The starting design was an antibody Fv for which modelling found no settled way of sitting on its target, the chloroplast acetyltransferase GNAT10 of Arabidopsis thaliana. All structures and binding outcomes here were computed, not measured. Residues are numbered sequentially along each chain.

Target: CASTESLTSLTQNNAAEIELKYLVSQHGWDVRRLNRDDEDEIRRVSLVQAEAFHIPLALFDDFFFMFFQAEVLSALLYKLKNSPPDRYACLVAEQTSETETLSSSSVVGVVDVTAQTESSVLRYFPGVEEYLYVSGLAVSKSQRRKKMASTLLKACDVLCYLWGFKLLALRAYEDDAAARNLYSNAGYSVVETDPLWTSTWIGRKRRVLMSKRFS

Starting heavy and light chains: VH: EVQLVESGGGLVQPGGSLRLSCAASGFTFSDYYIHWVRQAPGKGLEWVAYISSSGSYTYYADSVKGRFTISADTSKNTAYLQMNSLRAEDTAVYYCAREWEFPDAFDIWGQGTLVTVSS VL: DIQMTQSPSSLSASVGDRVTITCRASQSISSYLAWYQQKPGKAPKLLIYAASSLQSGVPSRFSGSRSGTDFTLTISSLQPEDFATYYCQQSYSTPYTFGQGTKVEIK

Folding the sequences together gives this model.
């Protein structure tokens, strides 16, 4: 399989200089880094993210969705422009194709990985100075439950190894059993639950800090 | 009742061909990946191949790549393993197994079908 | 390919004994490990998935654990029906690979 051969062939080179097409190829899904030179792909990624995290409104929802997507796109462009390539990646999932067509509508899942040093996380891990934070995991509605999310998370593991980090961290909402099961099955363990009082101020739900350590 | 039933095994000479079938019942066939796993007499388990739930993606172990082809007919709820250019080391009981979304484990297995490659 | 090494290759035990089987991965596989039980002439049966989660219908005397790349299957009180061969299997990376098996025999 391409993912196994790609990983093996890259062990001799500097991770920042390696042109890895696919980090993981499994179960009919290919996961790679977002092509920062492809404006159409960047817009599609922002759409996938926006659809996953948009809170629908009863009135004028299409109008507010357009503004939300613009915000997501702006944030993505900022990260792509201002982050070193070994400290930020937007990973995208697309269906494995036997024909090497580069159809513009192939991206159906995304996740962000960012190197961080936040004390709100590091205080639980003595001796760890930085970690990779996994955020924005989003899967197109048409592709739910087809191993895409788990394949994206495996790609985060690969990236963690390639960049030399020992700790992955993320947050999930306490009441999102599907997400928590997904992360637990991927090897993440609960570290900290947000205090009960943080959930009430602006309709904010409680979150769970989860982590995965590589020894 | 959820079950997988293999068929098509038998005795074949080296260089010959066989097609194994894996008939599924009691579940939505298109929701699952189907795998073939084999076990040589007195030996351990060896993973052989899988086909994705959409039927569009296949992956093979190096030992069978180029000789075996996995396919599926969703209208018949059946997966197939076409085995060509058979060798003595392909002699085994062949199991089909289904894999569900999480965590990549085989929750239902068929009872197996024996393939013997001998002159 | 990820190599899975089981130990012991066989063991003898009496009904009621606590039995421990270990499986070591040649690299990190996170929690993508399953345990199967196989009786002579039968297909394997899933016992444990995700390293430590008990499959529906499996007796609670079976448990799994992980420490780094070392995985353990424990049978807390061996029953007559538990004499079988046990396999671990990684599902982290294709090709999926199994351990060589551990045969549990009556003493």
């Amino acid at each position: 399989c391409a993912s196994t051969e790609s990983l093996t062939s890259l062990t001799q080179n500097n991770a920042a200089e390696i042109e890895l097409k696919y980090l993981v190829s499994q179960h009919g899904w290919d996961v790679r880094r977002l092509n920062r030179d492809d404006e159409d792909e960047i817009r599609r990624v922002s759409l996938v993210q926006a659809e996953a995290f948009h809170i629908p409104l009863a009135l004028f929802d299409d109008f507010f969705f357009m503004f939300f997507q613009a915000e997501v796109l702006s944030a993505l462009l900022y990260k792509l422009k201002n982050s070193p390539p070994d400290r930020y990646a937007c990973l995208v999932a697309e269906q494995t194709s036997e024909t090497e067509t580069l159809s513009s509508s192939s991206v159906v899942g995304v996740v962000d990985v960012t190197a961080q040093t936040e004390s709100s996380v590091l205080r639980y891990f003595p001796g760890v100075e930085e970690y990779l934070y996994v955020s924005g995991l989003a899967v197109s509605k048409s592709q739910r439950r087809k191993k895409m999310a788990s394949t994206l998370l495996k790609a985060c593991d690969v990236l963690c190894y390639l960049w030399g980090f020992k700790l992955l961290a993320l947050r999930a909402y306490e009441d999102d059993a599907a997400a928590r099961n997904l992360y637990s099955n991927a090897g993440y363990s609960v570290v900290e639950t947000d205090p009960l009082w943080t959930s009430t101020w602006i309709g904010r739900k409680r979150r769970v800090l989860m982590s995965k350590r590589f020894s | 009742e959820v079950q997988l039933v293999e068929s098509g095994g038998g005795l074949v000479q080296p260089g010959g061909s066989l097609r194994l079938s894996c008939a599924a019942s009691g579940f939505t066939f298109s929701d699952y990946y189907i795998h073939w796993v084999r076990q040589a007499p007195g030996k351990g388990l060896e993973w052989v191949a899988y086909i994705s739930s959409s039927g569009s993606y296949t992956y093979y172990a190096d030992s069978v790549k180029g000789r075996f082809t996995i396919s599926a007919d969703t209208s018949k709820n059946t997966a197939y393993l076409q085995m060509n250019s058979l060798r003595a080391e392909d002699t085994a009981v062949y199991y089909c197994a289904r894999e569900w979304e999480f965590p990549d484990a085989f929750d239902i297995w068929g009872q197996g079908t024996l393939v013997t490659v001998s002159s | 390919d990820i190599q899975m090494t089981q130990s012991p290759s066989s063991l003898s035990a009496s009904v009621g004994d606590r039995v421990t089987i270990t499986c070591r991965a040649s690299q990190s596989i996170s929690s993508y490990l399953a345990w199967y039980q196989q009786k002579p002439g039968k297909a394997p049966k899933l016992l444990i998935y995700a390293a430590s989660s008990l499959q529906s219908g499996v007796p609670s005397r079976f448990s799994g654990s992980r420490s780094g790349t070392d995985f353990t299957l424990t049978i807390s009180s061996l029953q007559p029906e538990d004499f079988a061969t046990y396999y671990c299997q990684q599902s982290y990376s294709t090709p999926y690979t199994f351990g060589q098996g551990t045969k549990v025999e009556i003493k």

The first variant was heavy S30D+F102L, and it was predicted to bind as poorly as the start. Neither design had a reliable pose from which to read contacts, so the start remained the incumbent, the best design so far.

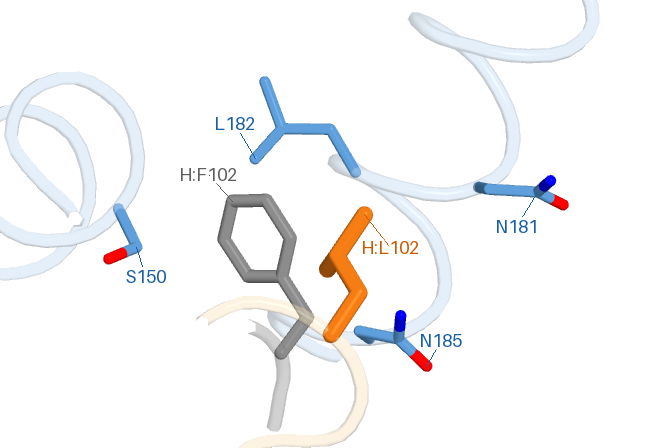
Heavy F102L near target S150, N181, L182 and N185, with the old side chain gray, the new one orange and target residues blue. The close-ups each come from a single predicted structure, whose polar contacts are dashed; the description keeps to bonds found in a majority of the models.

The heavy F102M variant kept the same poor predicted affinity. Replacing an aromatic ring in CDR-H3 with flexible methionine left the pose unresolved.

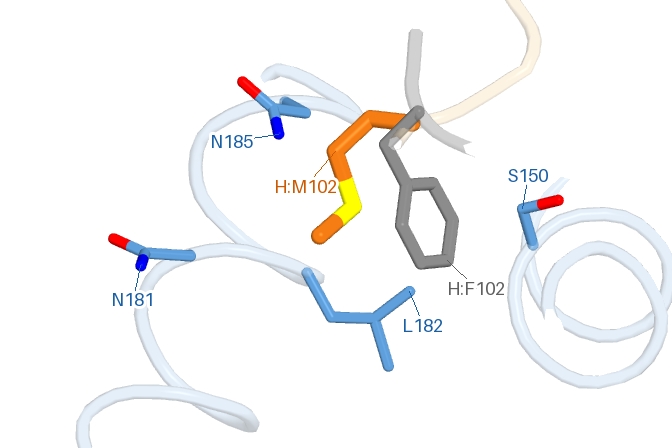
Heavy F102M near target S150, N181, L182 and N185.

For heavy F102L + light S91Y+S93D, predicted binding moved in neither direction. With an added ring and acid in CDR-L3, the Fv still lacked a definite placement.

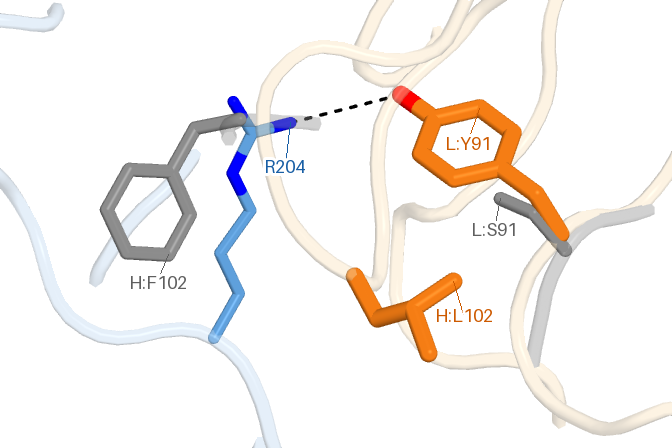
Heavy F102L + light S91Y with target R204, the old binder overlaid on the new pose.

Once heavy F102L + light Y92W was made, the Fv was expected to grip far more tightly, and it became the incumbent. A defined pose emerged, with heavy L102 against target S150, L182, N185 and A186, and its backbone hydrogen-bonded to N185. In CDR-L3, light W92 lay on target K154, D157 and V158, with backbone hydrogen bonds to Q26 and K154. The leucine had not rescued earlier variants, suggesting that the broad indole mattered, although neither mutation was tested alone.

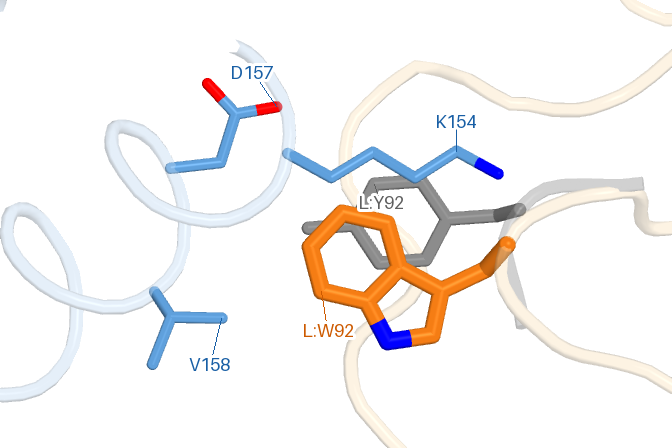
Light Y92W beside target K154, D157 and V158.

Light S30Y+W92Y, compared with the incumbent, was predicted to reduce affinity sharply. Light S30 in CDR-L1 had hydrogen-bonded to target D157 and K212, and now the whole pose became uncertain. Crowding at position 30, loss of the indole, or both could have been responsible.

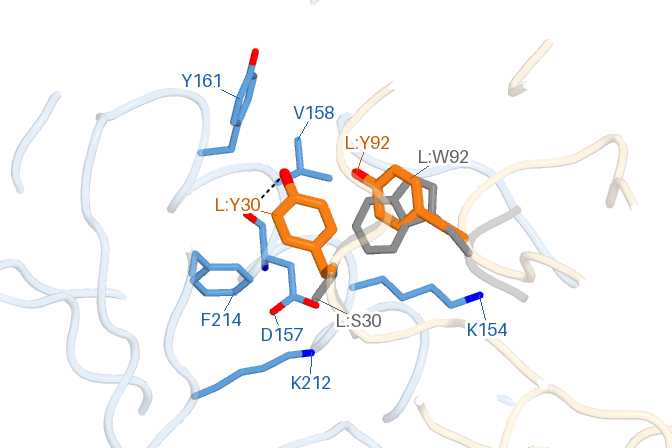
Light S30Y+W92Y among target K154, D157, V158, Y161, K212 and F214.

Following heavy D104E, the modelled complex showed essentially unchanged binding, and the incumbent stayed. Either acid at this CDR-H3 position formed salt bridges with target K147 and K154. The longer glutamate also hydrogen-bonded to target H27 and S150, while heavy L102 lost its packing against N185.

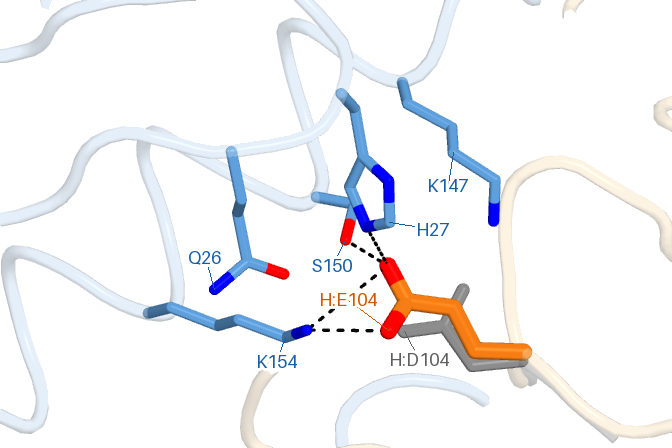
Heavy D104E near target H27, K147, S150 and K154.

Next came heavy Y33W + light W92Y, computed to be a much looser binder. In CDR-H1, heavy W33 kept the tyrosine's packing on target K146 and K147 and added H27. Light Y92 retained its backbone hydrogen bonds but no longer covered target K154, D157 and V158, and CDR-L1 lost contacts with Y161 and A186. This again suggested a need for the indole, though the heavy mutation may have contributed.

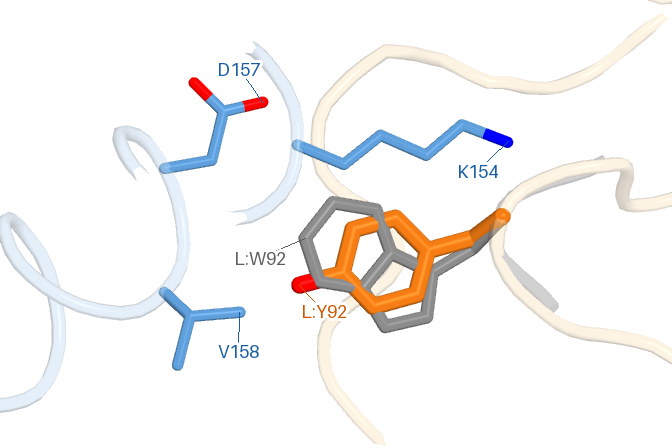
Light W92Y beside target K154, D157 and V158.

The heavy E101D variant lost predicted affinity. The shorter CDR-H3 acid added packing on target K146 and K147, and hydrogen bonds to S150 and the K147 backbone. However, heavy Y33 shifted from target K146 toward H27, and heavy Y50 lost its hydrogen bond to H27. Disturbing these neighbours may have outweighed the local gains.

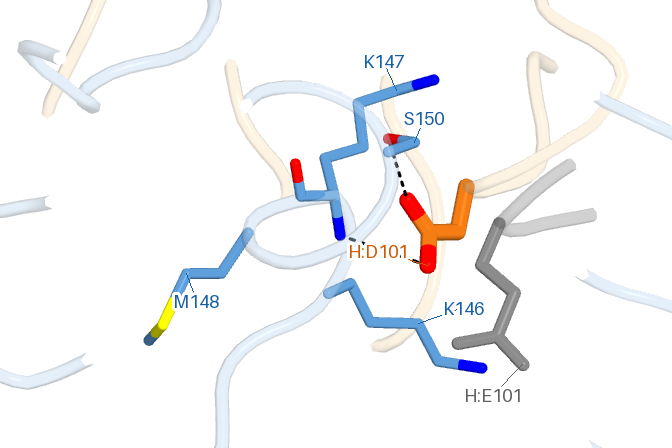
Heavy E101D near target K146, K147, M148 and S150.

For heavy E99W + light S31D, predicted binding went steeply downward, and no dependable pose remained. Heavy E99 in CDR-H3 had formed a salt bridge with target K147, which tryptophan could not replace. Light S31 in CDR-L1 had hydrogen-bonded to target K212 and the A186 backbone. Disrupting either site could have explained the drop.

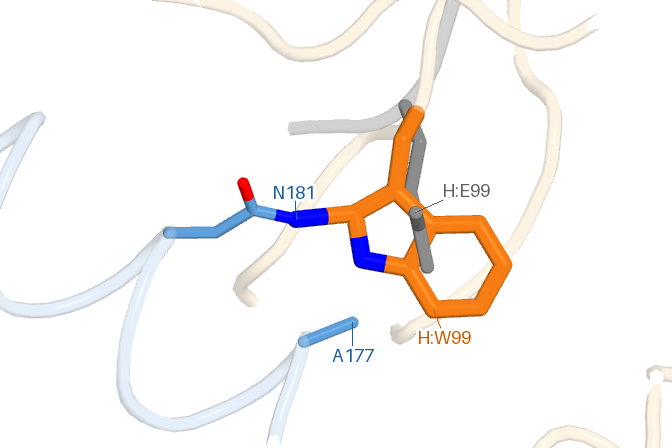
Heavy E99W with target A177 and N181, the old binder overlaid on the new pose.

With heavy E101D+D104E in place, the Fv was expected to grip slightly more tightly, and both mutations were carried forward. Heavy D101 again bonded to target S150 and the K147 backbone, while heavy E104 kept the salt bridges to K147 and K154. Heavy Y33 gained a bond to the K147 backbone, without the losses seen for E101D alone. Neither mutation had helped separately, so the best length for one acid apparently depended on the other.

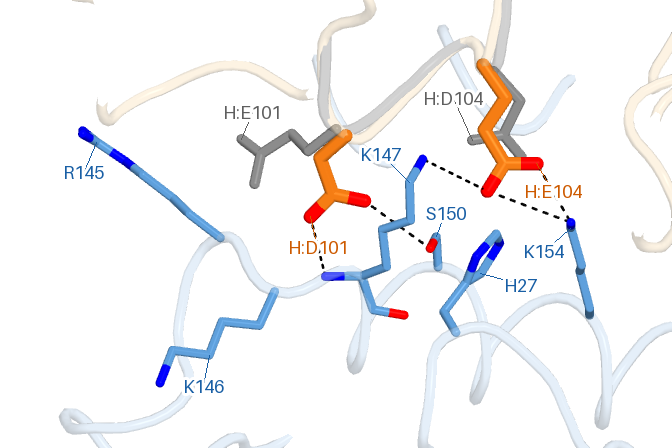
Heavy E101D+D104E among target H27, R145, K146, K147, S150 and K154.

Heavy L102M + light S28T was predicted to preserve the new incumbent's affinity and was not adopted. Methionine covered the same patch as leucine but lacked the backbone bond to target N185. Light T28 in CDR-L1 added a hydrogen bond to target Y161, while heavy D101 lost its bond to S150. The gains and losses plausibly cancelled.

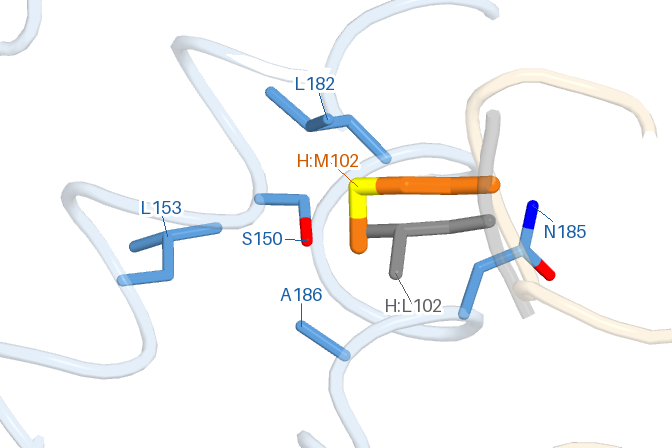
Heavy L102M against target S150, L153, L182, N185 and A186.

Following heavy S52D+S54D + light S28T+Y32W, computed binding was about the same, and the incumbent stood. The CDR-H2 serines had made no lasting contact, whereas both aspartates paired with target K146. Light T28 still rested on target Y161. In CDR-L1, light W32 extended the tyrosine's packing from target K154 to S150 and A186 and hydrogen-bonded to D157. Heavy Y33, D101 and L102 gave up contacts, however, and exposed salt bridges often barely repay the cost of shedding water.

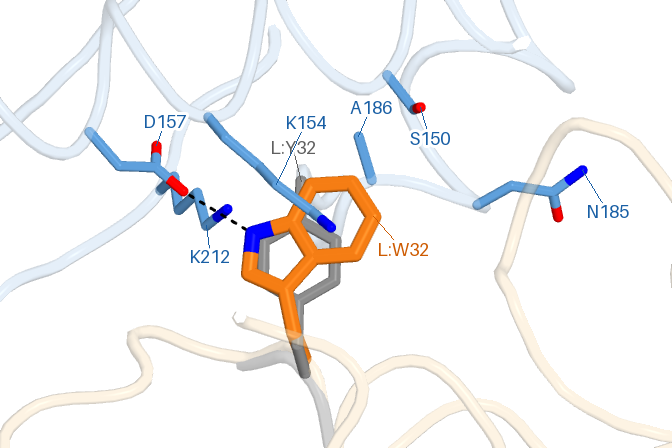
Light Y32W near target S150, K154, D157 and A186.

Heavy Y59D + light S31D+A34N was then evaluated and gave a looser predicted binder. Heavy position 59 in CDR-H2 and light position 34 in CDR-L1 had no persistent target contact before or after. Light D31 lost the serine's hydrogen bonds and only grazed target G187 and K212, while heavy L102 stopped packing against N185 and A186. A charged aspartate cannot donate a hydrogen bond to a backbone carbonyl, which may explain why a nearby lysine was not enough.

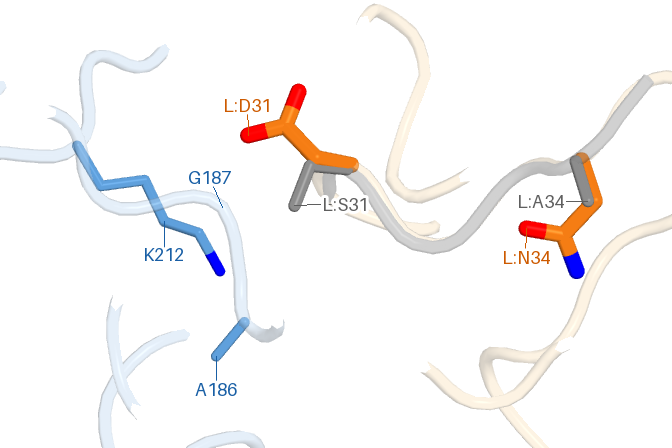
Light S31D+A34N with target A186, G187 and K212.

The heavy G55S + light S31T+Y32W+A34N variant gained a little predicted affinity and became the incumbent. Light T31 kept the serine's hydrogen bonds and added packing on target K212. Light W32 again spanned target S150, K154 and A186 and bonded to D157. Heavy E104 exchanged its salt bridge with target K147 for a hydrogen bond to H27. Heavy S55 in CDR-H2 and light N34 made no sustained contact, so light positions 31 and 32 offered the likeliest explanation, though no mutation was isolated.

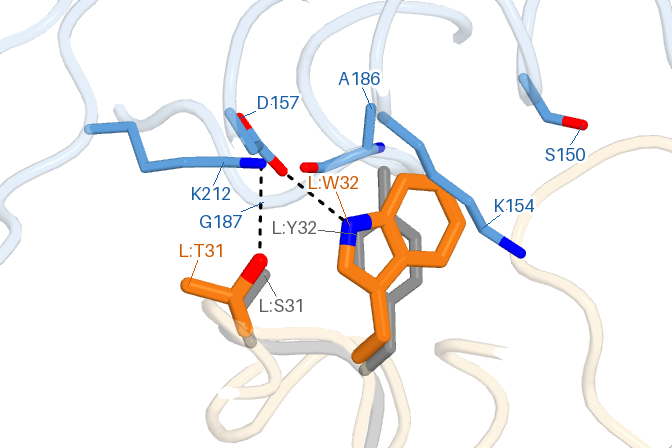
Light S31T+Y32W among target S150, K154, D157, A186, G187 and K212.

This last variant was the best overall, with far better predicted binding than the start and a confidently modelled interface. It carried heavy G55S+E101D+F102L+D104E and light S31T+Y32W+A34N+Y92W.

Final design: VH: EVQLVESGGGLVQPGGSLRLSCAASGFTFSDYYIHWVRQAPGKGLEWVAYISSSSSYTYYADSVKGRFTISADTSKNTAYLQMNSLRAEDTAVYYCAREWDLPEAFDIWGQGTLVTVSS VL: DIQMTQSPSSLSASVGDRVTITCRASQSISTWLNWYQQKPGKAPKLLIYAASSLQSGVPSRFSGSRSGTDFTLTISSLQPEDFATYYCQQSWSTPYTFGQGTKVEIK

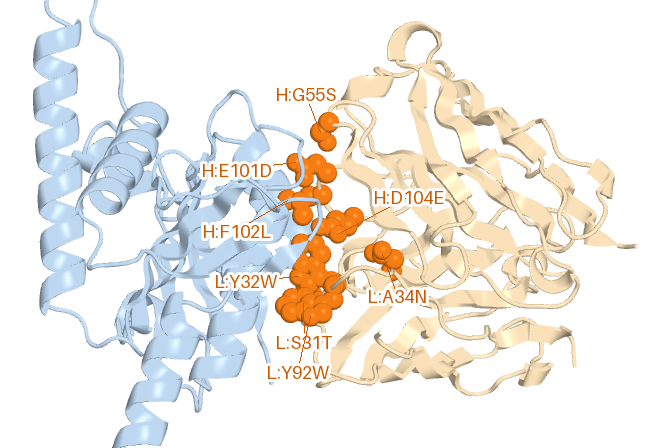
The final complex, with the target pale blue, the binder pale orange and side chains that differ from the start as orange spheres.

The predictions favored a binder that covered the target's helical face at S150, K154, D157 and V158 with tryptophans at light 92 and, less certainly, light 32. Leucine or methionine at heavy 102 suited the patch around target L182. Acids at heavy 99, 101 and 104 complemented basic target R145, K147 and K154, with heavy D101 favored only alongside E104. Small hydroxyl side chains at light 30 and 31 supplied hydrogen bonds to target D157, K212 and the A186 backbone.

The predictions disfavored variants that returned light 92 to tyrosine, put a ring at light 30 or heavy 99, or placed aspartate at light 31, although each of these came with other mutations. Extra acids facing target K146 brought no evident benefit, a reminder to weigh every new contact against those lost elsewhere.